Student: A phenylalanine sits in a loop of this target, between a glutamate and a proline. What does a nanobody need to fit such a site?

The target is a bacterial SH3 domain-containing protein: MEARHYLVIQDHTSEFPEPITFEKGVPLTVGEKYEGPEGWENWIFCETPGQKGGWVPAQIIENITDNTARAREDYTARELNVQKGEQLIGTRTLNGWVWCQKSGSSESGWVPLENLQVNPAGENGSCDIK

The starting nanobody is: ELQLVESGGGLVQAGGSLTVSCAASGFTFPPPAMGWSRQAPGKERELVAAINYGGSTKYADTVKGRFTISRDNAKNTLYLQMNSLKPEDTAMYYCAASIKPRGGTRLEDYDYWGQGTQVTVSG

Predicted complex (target, then binder):
């Protein structure tokens, strides 16, 4: 919800090329559903013409039939390449991934929450010293 | 019981080809990512190829253009086609699977491992 400052505590490199990407309202073909073993959020495997399929957080799609759905919002599975020690601003968490932007850059993408640590020093310093 | 069982290893001449396969059993759904690693004697384990459920792939530079990873999600089977084999490809080859829809391009992303199949390239 609110923007949060993170410190990267472990490197993350983009998972695979060709991340599934679509705009709000796009029809999707849905297949396998993935439920984490202990309270993981749900993922749904989705396909749309012209792209390789991909896993999509269930929260961002609206099921229509057993194998069709519509996108509730714009979405991309694009990940952000990060190195230990980098500082990021995260604005959204879905299913253990944080949508992040590198400080001072327009480069953005998903980063696993487990690779990040909340950075209170960055938040405190920003407020007091500007 | 979650199991990964490799097969298809053996002795092959340099320049030859070989396919190894991995049967996955006990999974309630096809693994979101699968991969092949290898370990030669005295060397660290190296991830050589990975593939996600949707068919996107990644390869180590040392095998790119020579190896092809594929999977059959209906059979829960993973394959590695190895062409233009070199003596330095000699290693134990391990199948791996991730049960999370994240990761799969690093060794530490994999939750389950097979016991391996030996590939020996002579010549």
């Amino acid at each position: 919800m609110e923007a949060r400052h993170y410190l990267v505590i472990q490197d993350h490199t983009s998972e695979f090329p060709e991340p599934i990407t679509f705009e709000k309202g796009v029809p999707l073909t849905v297949g396998e559903k993935y439920e984490g073993p202990e309270g993981w959020e749900n993922w749904i495997f989705c396909e749309t013409p012209g792209q390789k399929g991909g896993w999509v957080p269930a929260q961002i799609i609206e099921n229509i039939t057993d194998n069709t759905a519509r996108a509730r919002e714009d979405y991309t599975a694009r990940e952000l390449n990060v190195q230990k020690g980098e500082q990021l601003i995260g604005t959204r968490t879905l299913n253990g991934w944080v949508w992040c932007q590198k400080s001072g850059s327009s480069e953005s993408g998903w980063v696993p929450l487990e690779n990040l640590q909340v950075n209170p020093a960055g938040e405190n310093g920003s407020c007091d010293i500007k | 019981e979650l199991q990964l069982v490799e097969s298809g290893g053996g002795l092959v001449q340099a320049g030859g080809s070989l396919t190894v396969s991995c049967a996955a059993s006990g999974f309630t759904f096809p693994p979101p990512a699968m991969g092949w690693s290898r370990q030669a004697p005295g060397k660290e384990r190296e991830l050589v190829a990975a593939i996600n459920y949707g068919g996107s792939t990644k390869y180590a530079d040392t095998v790119k253009g020579r190896f092809t990873i594929s999977r059959d999600n209906a059979k829960n089977t993973l394959y590695l086609q190895m062409n233009s084999l070199k003596p330095e490809d000699t290693a134990m080859y391990y199948c791996a699977a991730s049960i999370k829809p994240r990761g799969g391009t690093r060794l530490e992303d994999y939750d389950y491992w097979g016991q391996g199949t030996q590939v020996t390239v002579s010549g």

Tutor: That residue is the target's F16. Numbering runs sequentially along each chain, without an antibody scheme. All structures and binding effects here are computed, not measured. Each step alters the best design so far, which we call the parent.

Student: The first step makes F29->I in the binder's CDR1 and T57->Y in CDR2. The start has no reliable placement on the target, so the old contacts are unknown. Does the pair raise, lower or preserve binding?

Tutor: Raises it, by prediction, and both changes carry forward. I29 rests against the target's Y34 and W55, while Y57 only grazes its F16 and P17. A compact, branched side chain may suit those rings, but neither change can take the credit alone.

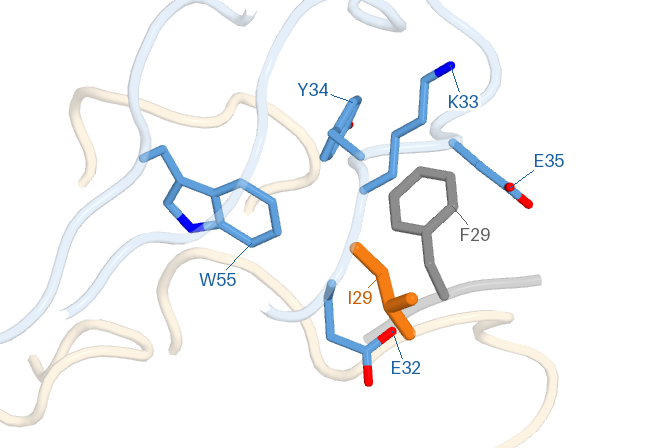
Binder F29->I near target E32, Y34 and W55, with the old side chain gray, the new one orange and target residues blue. These views use one predicted model apiece and draw its polar contacts as dashes; the description keeps to bonds found in a majority of the models.

Student: G104 in CDR3 brushes the target's F16. Is G104->M a help, a hindrance or neither?

Tutor: A large predicted hindrance, so the parent stays. The binder no longer has a dependable placement. Perhaps the loop relies on glycine's backbone freedom.

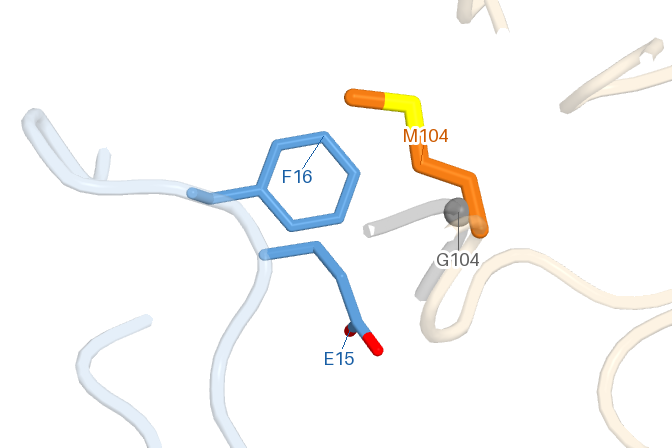
Binder G104->M beside target E15 and F16.

Student: P32 in CDR1 lies against target Y34 and W55. R106 in CDR3 hydrogen-bonds to the target's D11 backbone and touches its T13. What is your best estimate for P32->L with R106->G?

Tutor: Binding weakens greatly, by this estimate, and we keep the parent. No convincing complex forms in the model. Losing proline's rigidity or arginine's reach could each be responsible.

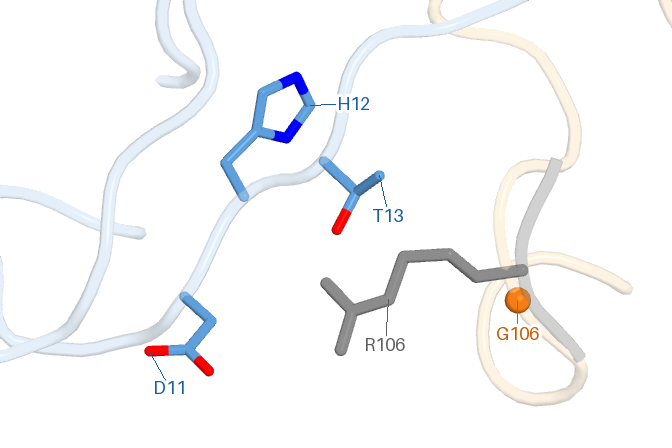
Binder R106->G, laid onto the parent's pose, near target D11, H12 and T13.

Student: Binder I29 contacts target Y34 and W55, and G54 in CDR2 skims target F45, K52 and G53. Does I29->Y with G54->P leave affinity intact?

Tutor: No, predicted affinity drops sharply, and neither is kept. The placement becomes uncertain. Tyrosine may crowd the aromatic patch, or proline may distort the CDR2 turn.

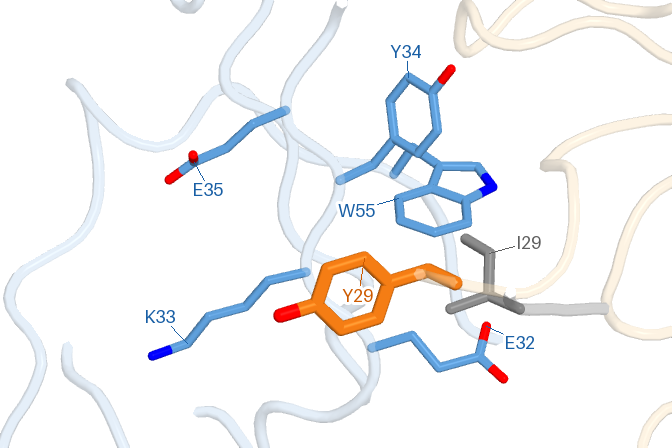
Binder I29->Y near target E32, Y34 and W55.

Student: I99 in CDR3 touches the target's E38, and its backbone hydrogen-bonds to target Y34. Which way does I99->Y shift affinity?

Tutor: Downward; predicted affinity falls a long way, so the parent stands. The model finds no trustworthy arrangement. Tyrosine could make the same backbone bond, so its bulk is the likelier trouble.

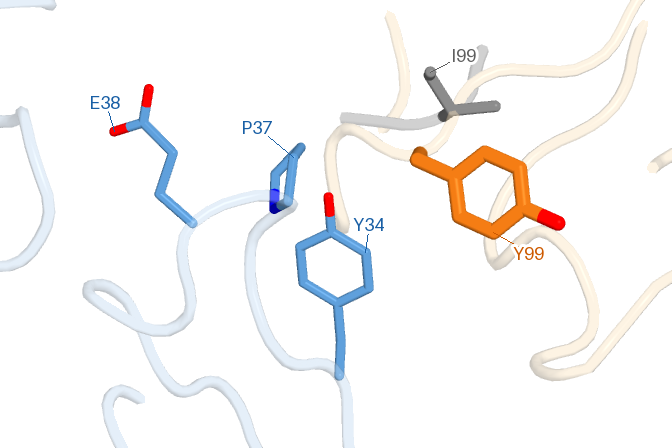
Binder I99->Y beside target Y34, P37 and E38.

Student: I51 in CDR2 just reaches target F16, and binder R106 meets target D11 and T13. Does I51->W with R106->K raise, lower or preserve binding?

Tutor: Lowers it greatly in the prediction, and both are dropped. There is no reliable complex to inspect. Tryptophan may disrupt the base of CDR2, or lysine, though still positive, may miss arginine's hydrogen-bond geometry.

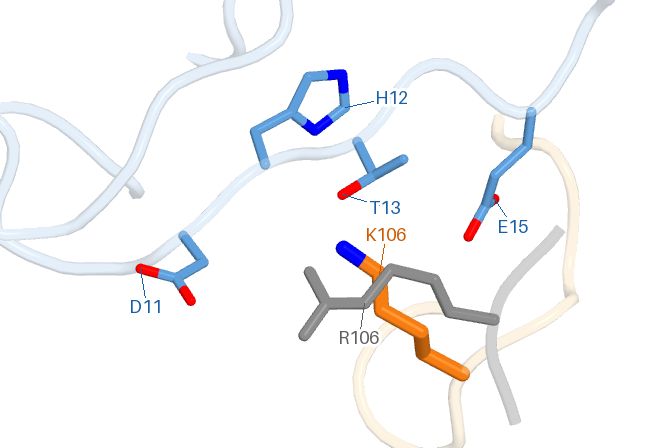
Binder R106->K near target D11, H12, T13 and E15.

Student: S56 in CDR2 sits against the target's F16 and hydrogen-bonds to its P17 backbone, while binder G104 grazes F16. What is your verdict on S56->W with G104->Y?

Tutor: A hindrance, as modelled, so the parent remains. W56 touches target F16, P17, E18 and K52 but lacks serine's hydrogen bond. Y104 contacts target E15 and F16 and hydrogen-bonds with E15. Elsewhere, binder R102 leaves target A77, and binder R106 leaves target T13. The big rings may gain their contacts by displacing better ones.

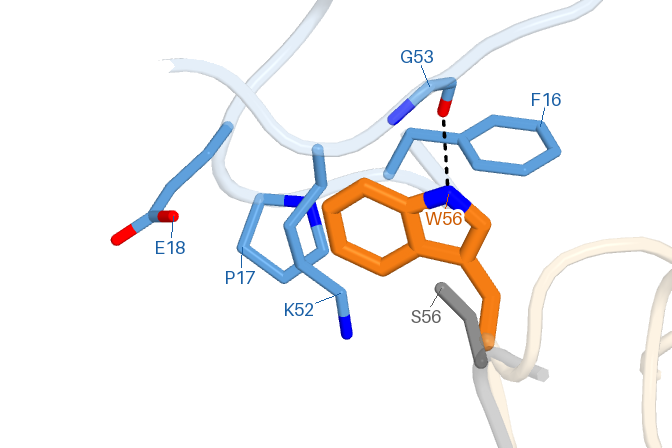
Binder S56->W, with the parent laid onto the new pose, near target F16, P17, E18 and K52.

Student: Y53 in CDR2 lies against the target's E32, F45 and W55. Would you estimate that Y53->K strengthens, weakens or preserves binding?

Tutor: Strengthens it greatly, by this estimate, and this becomes the parent. K53 forms a salt bridge with E32 and still touches F45 and W55. Lysine probably suits this spot because its hydrocarbon stem can lie along rings while its charged tip meets the acid. That apparently outweighs losing binder I99's bond to target Y34, and the contacts of binder K100 and P101 with target W40.

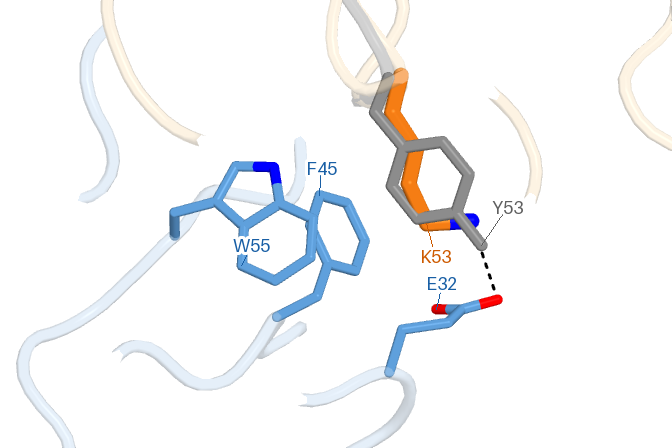
Binder Y53->K among target E32, F45 and W55.

Student: P30 in CDR1 hardly reaches the target's E32, and Y110 in CDR3 has no lasting contact. Does P30->S with Y110->F leave affinity intact?

Tutor: Predicted affinity actually increases, and both join the parent. S30 hydrogen-bonds to E32 through its backbone and side chain, while F110 still makes no steady contact. Proline has neither a backbone NH nor a hydroxyl to offer, so serine is a plausible cause, though the pair is never separated.

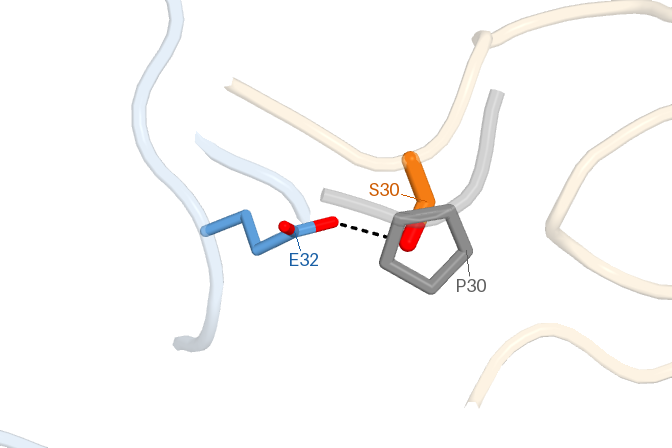
Binder P30->S beside target E32.

Student: Binder I29 now touches target E32, Y34 and W55, and binder K53 bridges to E32 while lying on F45 and W55. Predict the direction for I29->F with K53->Y.

Tutor: Steeply downward in computed affinity, so the parent holds. F29 keeps E32 and Y34 but misses W55. Y53 keeps its neighbours without the salt bridge, and binder S30 loses its side-chain bond to E32. This fits the earlier preference for lysine, though phenylalanine's share is unclear.

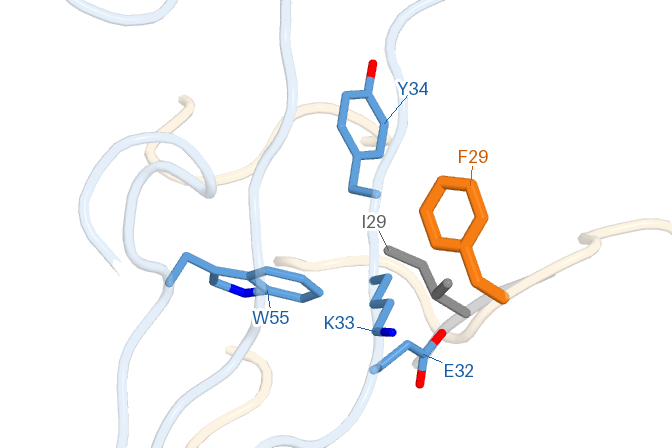
Binder I29->F near target E32, K33, Y34 and W55.

Student: In CDR3, P101 nestles against target Y34, W43 and W55. T105 touches target E15 and F16, bonding to E15 through both backbone and hydroxyl. What does P101->Y with T105->H do to binding?

Tutor: Lowers it severely, by prediction, and neither is retained. The binder has no settled position. Tyrosine may not fit where proline's small ring does, and histidine may not reproduce threonine's bonds.

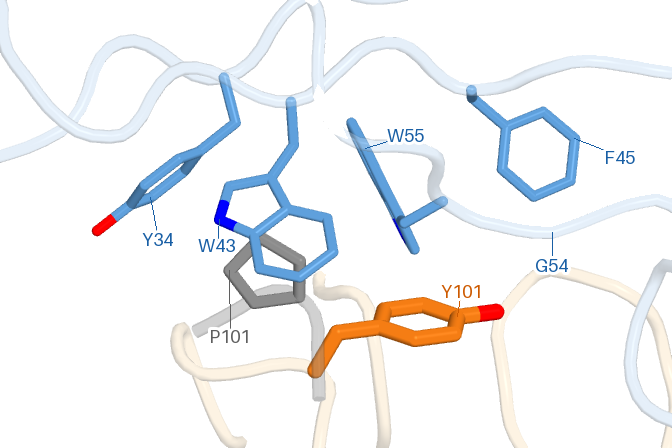
Binder P101->Y, laid onto the parent's pose, among target Y34, W43, F45 and W55.

Student: K58 in CDR2 only skirts the target's S14, E15 and P17. Is K58->T a help, a hindrance or neither?

Tutor: A major hindrance in the model, so lysine stays. T58 has no steady contact. Farther off, binder I29 loses target W55, binder S30 loses its side-chain bond to target E32, and binder A33 loses target F16. Attraction to the acidic loop might matter, but the local contacts don't explain so large an effect.

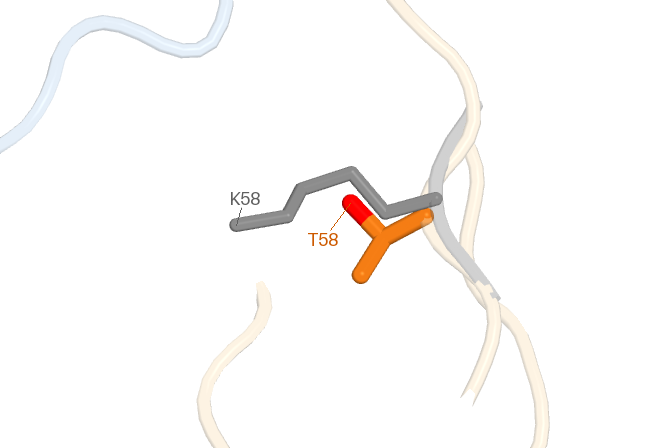
Binder K58->T, with the parent laid onto the new pose and no target residue close enough to draw.

Student: What is your estimate for I29->S alone, given isoleucine's contacts with target E32, Y34 and W55?

Tutor: Binding weakens, by this estimate, and the parent is unchanged. S29 touches only E32, probably being too short and polar to cover the rings. Other contacts shift: binder P32 gains Y34, and binder K58 forms a salt bridge with target E15, while binder G104 loses its bond to E15.

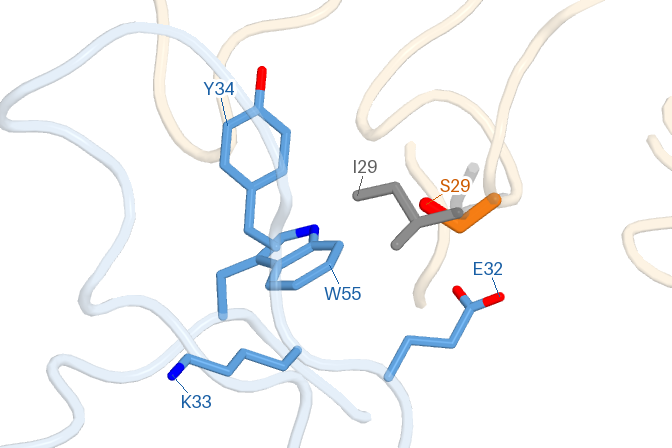
Binder I29->S near target E32, K33, Y34 and W55.

Student: G103 in CDR3 lightly touches target E15, F16 and W97. Does G103->Y leave affinity intact?

Tutor: No, modelled affinity drops, so glycine stays. Y103 lies against target F16 and W55, and its backbone bonds to target S14 and E79. Binder K58 and I99 gain contacts too, but G104's bond to E15 disappears. Loop strain is possible; the contacts alone don't account for the drop.

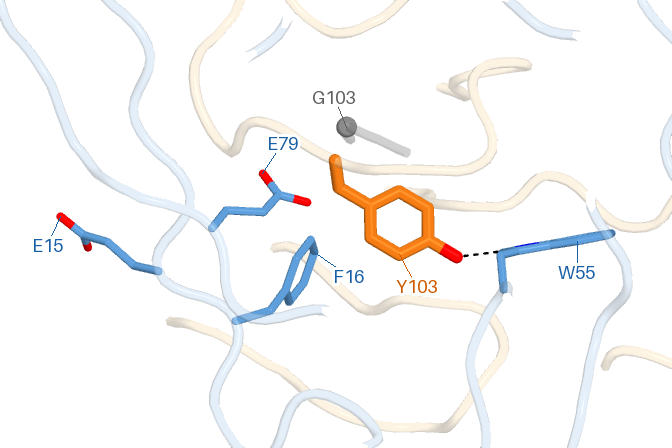
Binder G103->Y among target E15, F16, W55 and E79.

Student: N52 in CDR2 rests on the target's F16. Which way does N52->D shift affinity?

Tutor: Downward; affinity is expected to drop, and the parent stays. D52 still touches F16, but binder S56 loses its packing against target P17, and binder G104 and R106 lose their bonds to target E15 and D11 respectively. A negative charge is probably unwelcome against a hydrophobic ring in an acidic loop.

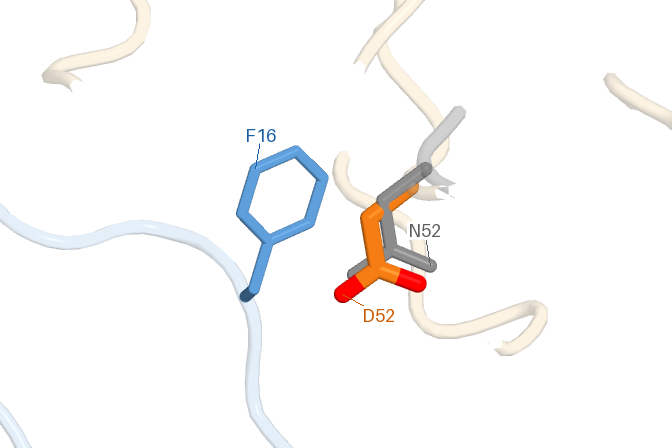
Binder N52->D beside target F16.

Student: Binder T105 hydrogen-bonds to the target's E15 and touches both it and F16. Does T105->N raise, lower or preserve binding?

Tutor: Roughly preserves it, by prediction, so the parent keeps threonine. N105 instead bonds to the backbone of target T13 and S14. One set of polar contacts seems to substitute for another.

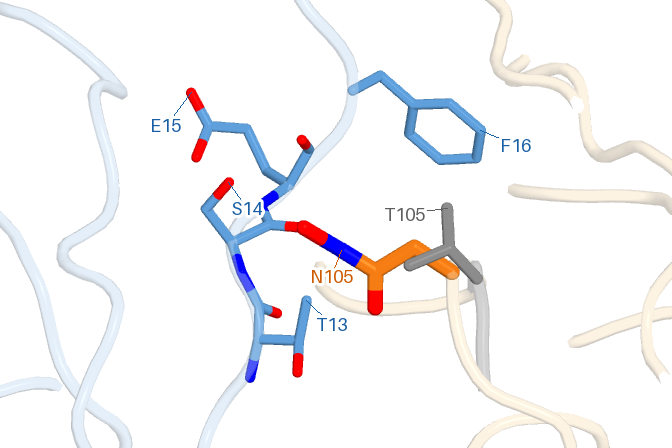
Binder T105->N near target T13, S14, E15 and F16.

Student: Which design comes out best overall?

Tutor: The one carrying F29->I, P30->S, Y53->K, T57->Y and Y110->F. It is predicted to bind far better than the start, with a confidently modelled interface.

Its sequence is: ELQLVESGGGLVQAGGSLTVSCAASGFTISPPAMGWSRQAPGKERELVAAINKGGSYKYADTVKGRFTISRDNAKNTLYLQMNSLKPEDTAMYYCAASIKPRGGTRLEDFDYWGQGTQVTVSG

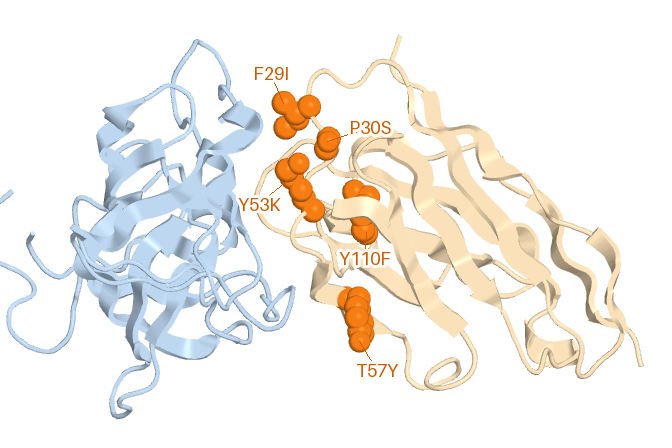
The whole final complex, with the target pale blue, the binder pale orange and side chains that differ from the start as orange spheres.

Student: So what does this target want from a binder?

Tutor: Against the target's aromatic patch of Y34, W43, F45 and W55, the predictions favor compact nonpolar side chains, as in binder I29, P32 and P101. At its edge, they favor partners for target E32: lysine at binder position 53, the clearest single gain, and probably serine at 30.

Around the target's F16, the favored design has small, uncharged residues: A33, A50, N52 and S56. Its CDR3 keeps glycines at 103 and 104 and a modest hydrogen-bonding residue at 105, either threonine or asparagine. Binder R106 reaches the target's D11 backbone. Binder R102, never varied here, lies against target W43 and W97 and forms a salt bridge with target E79.

The predictions disfavor bulk at binder positions 99, 103 and 104, serine at 29, an acid at 52, and trading K58 for threonine. Even a residue that hardly touches the target can be costly to replace.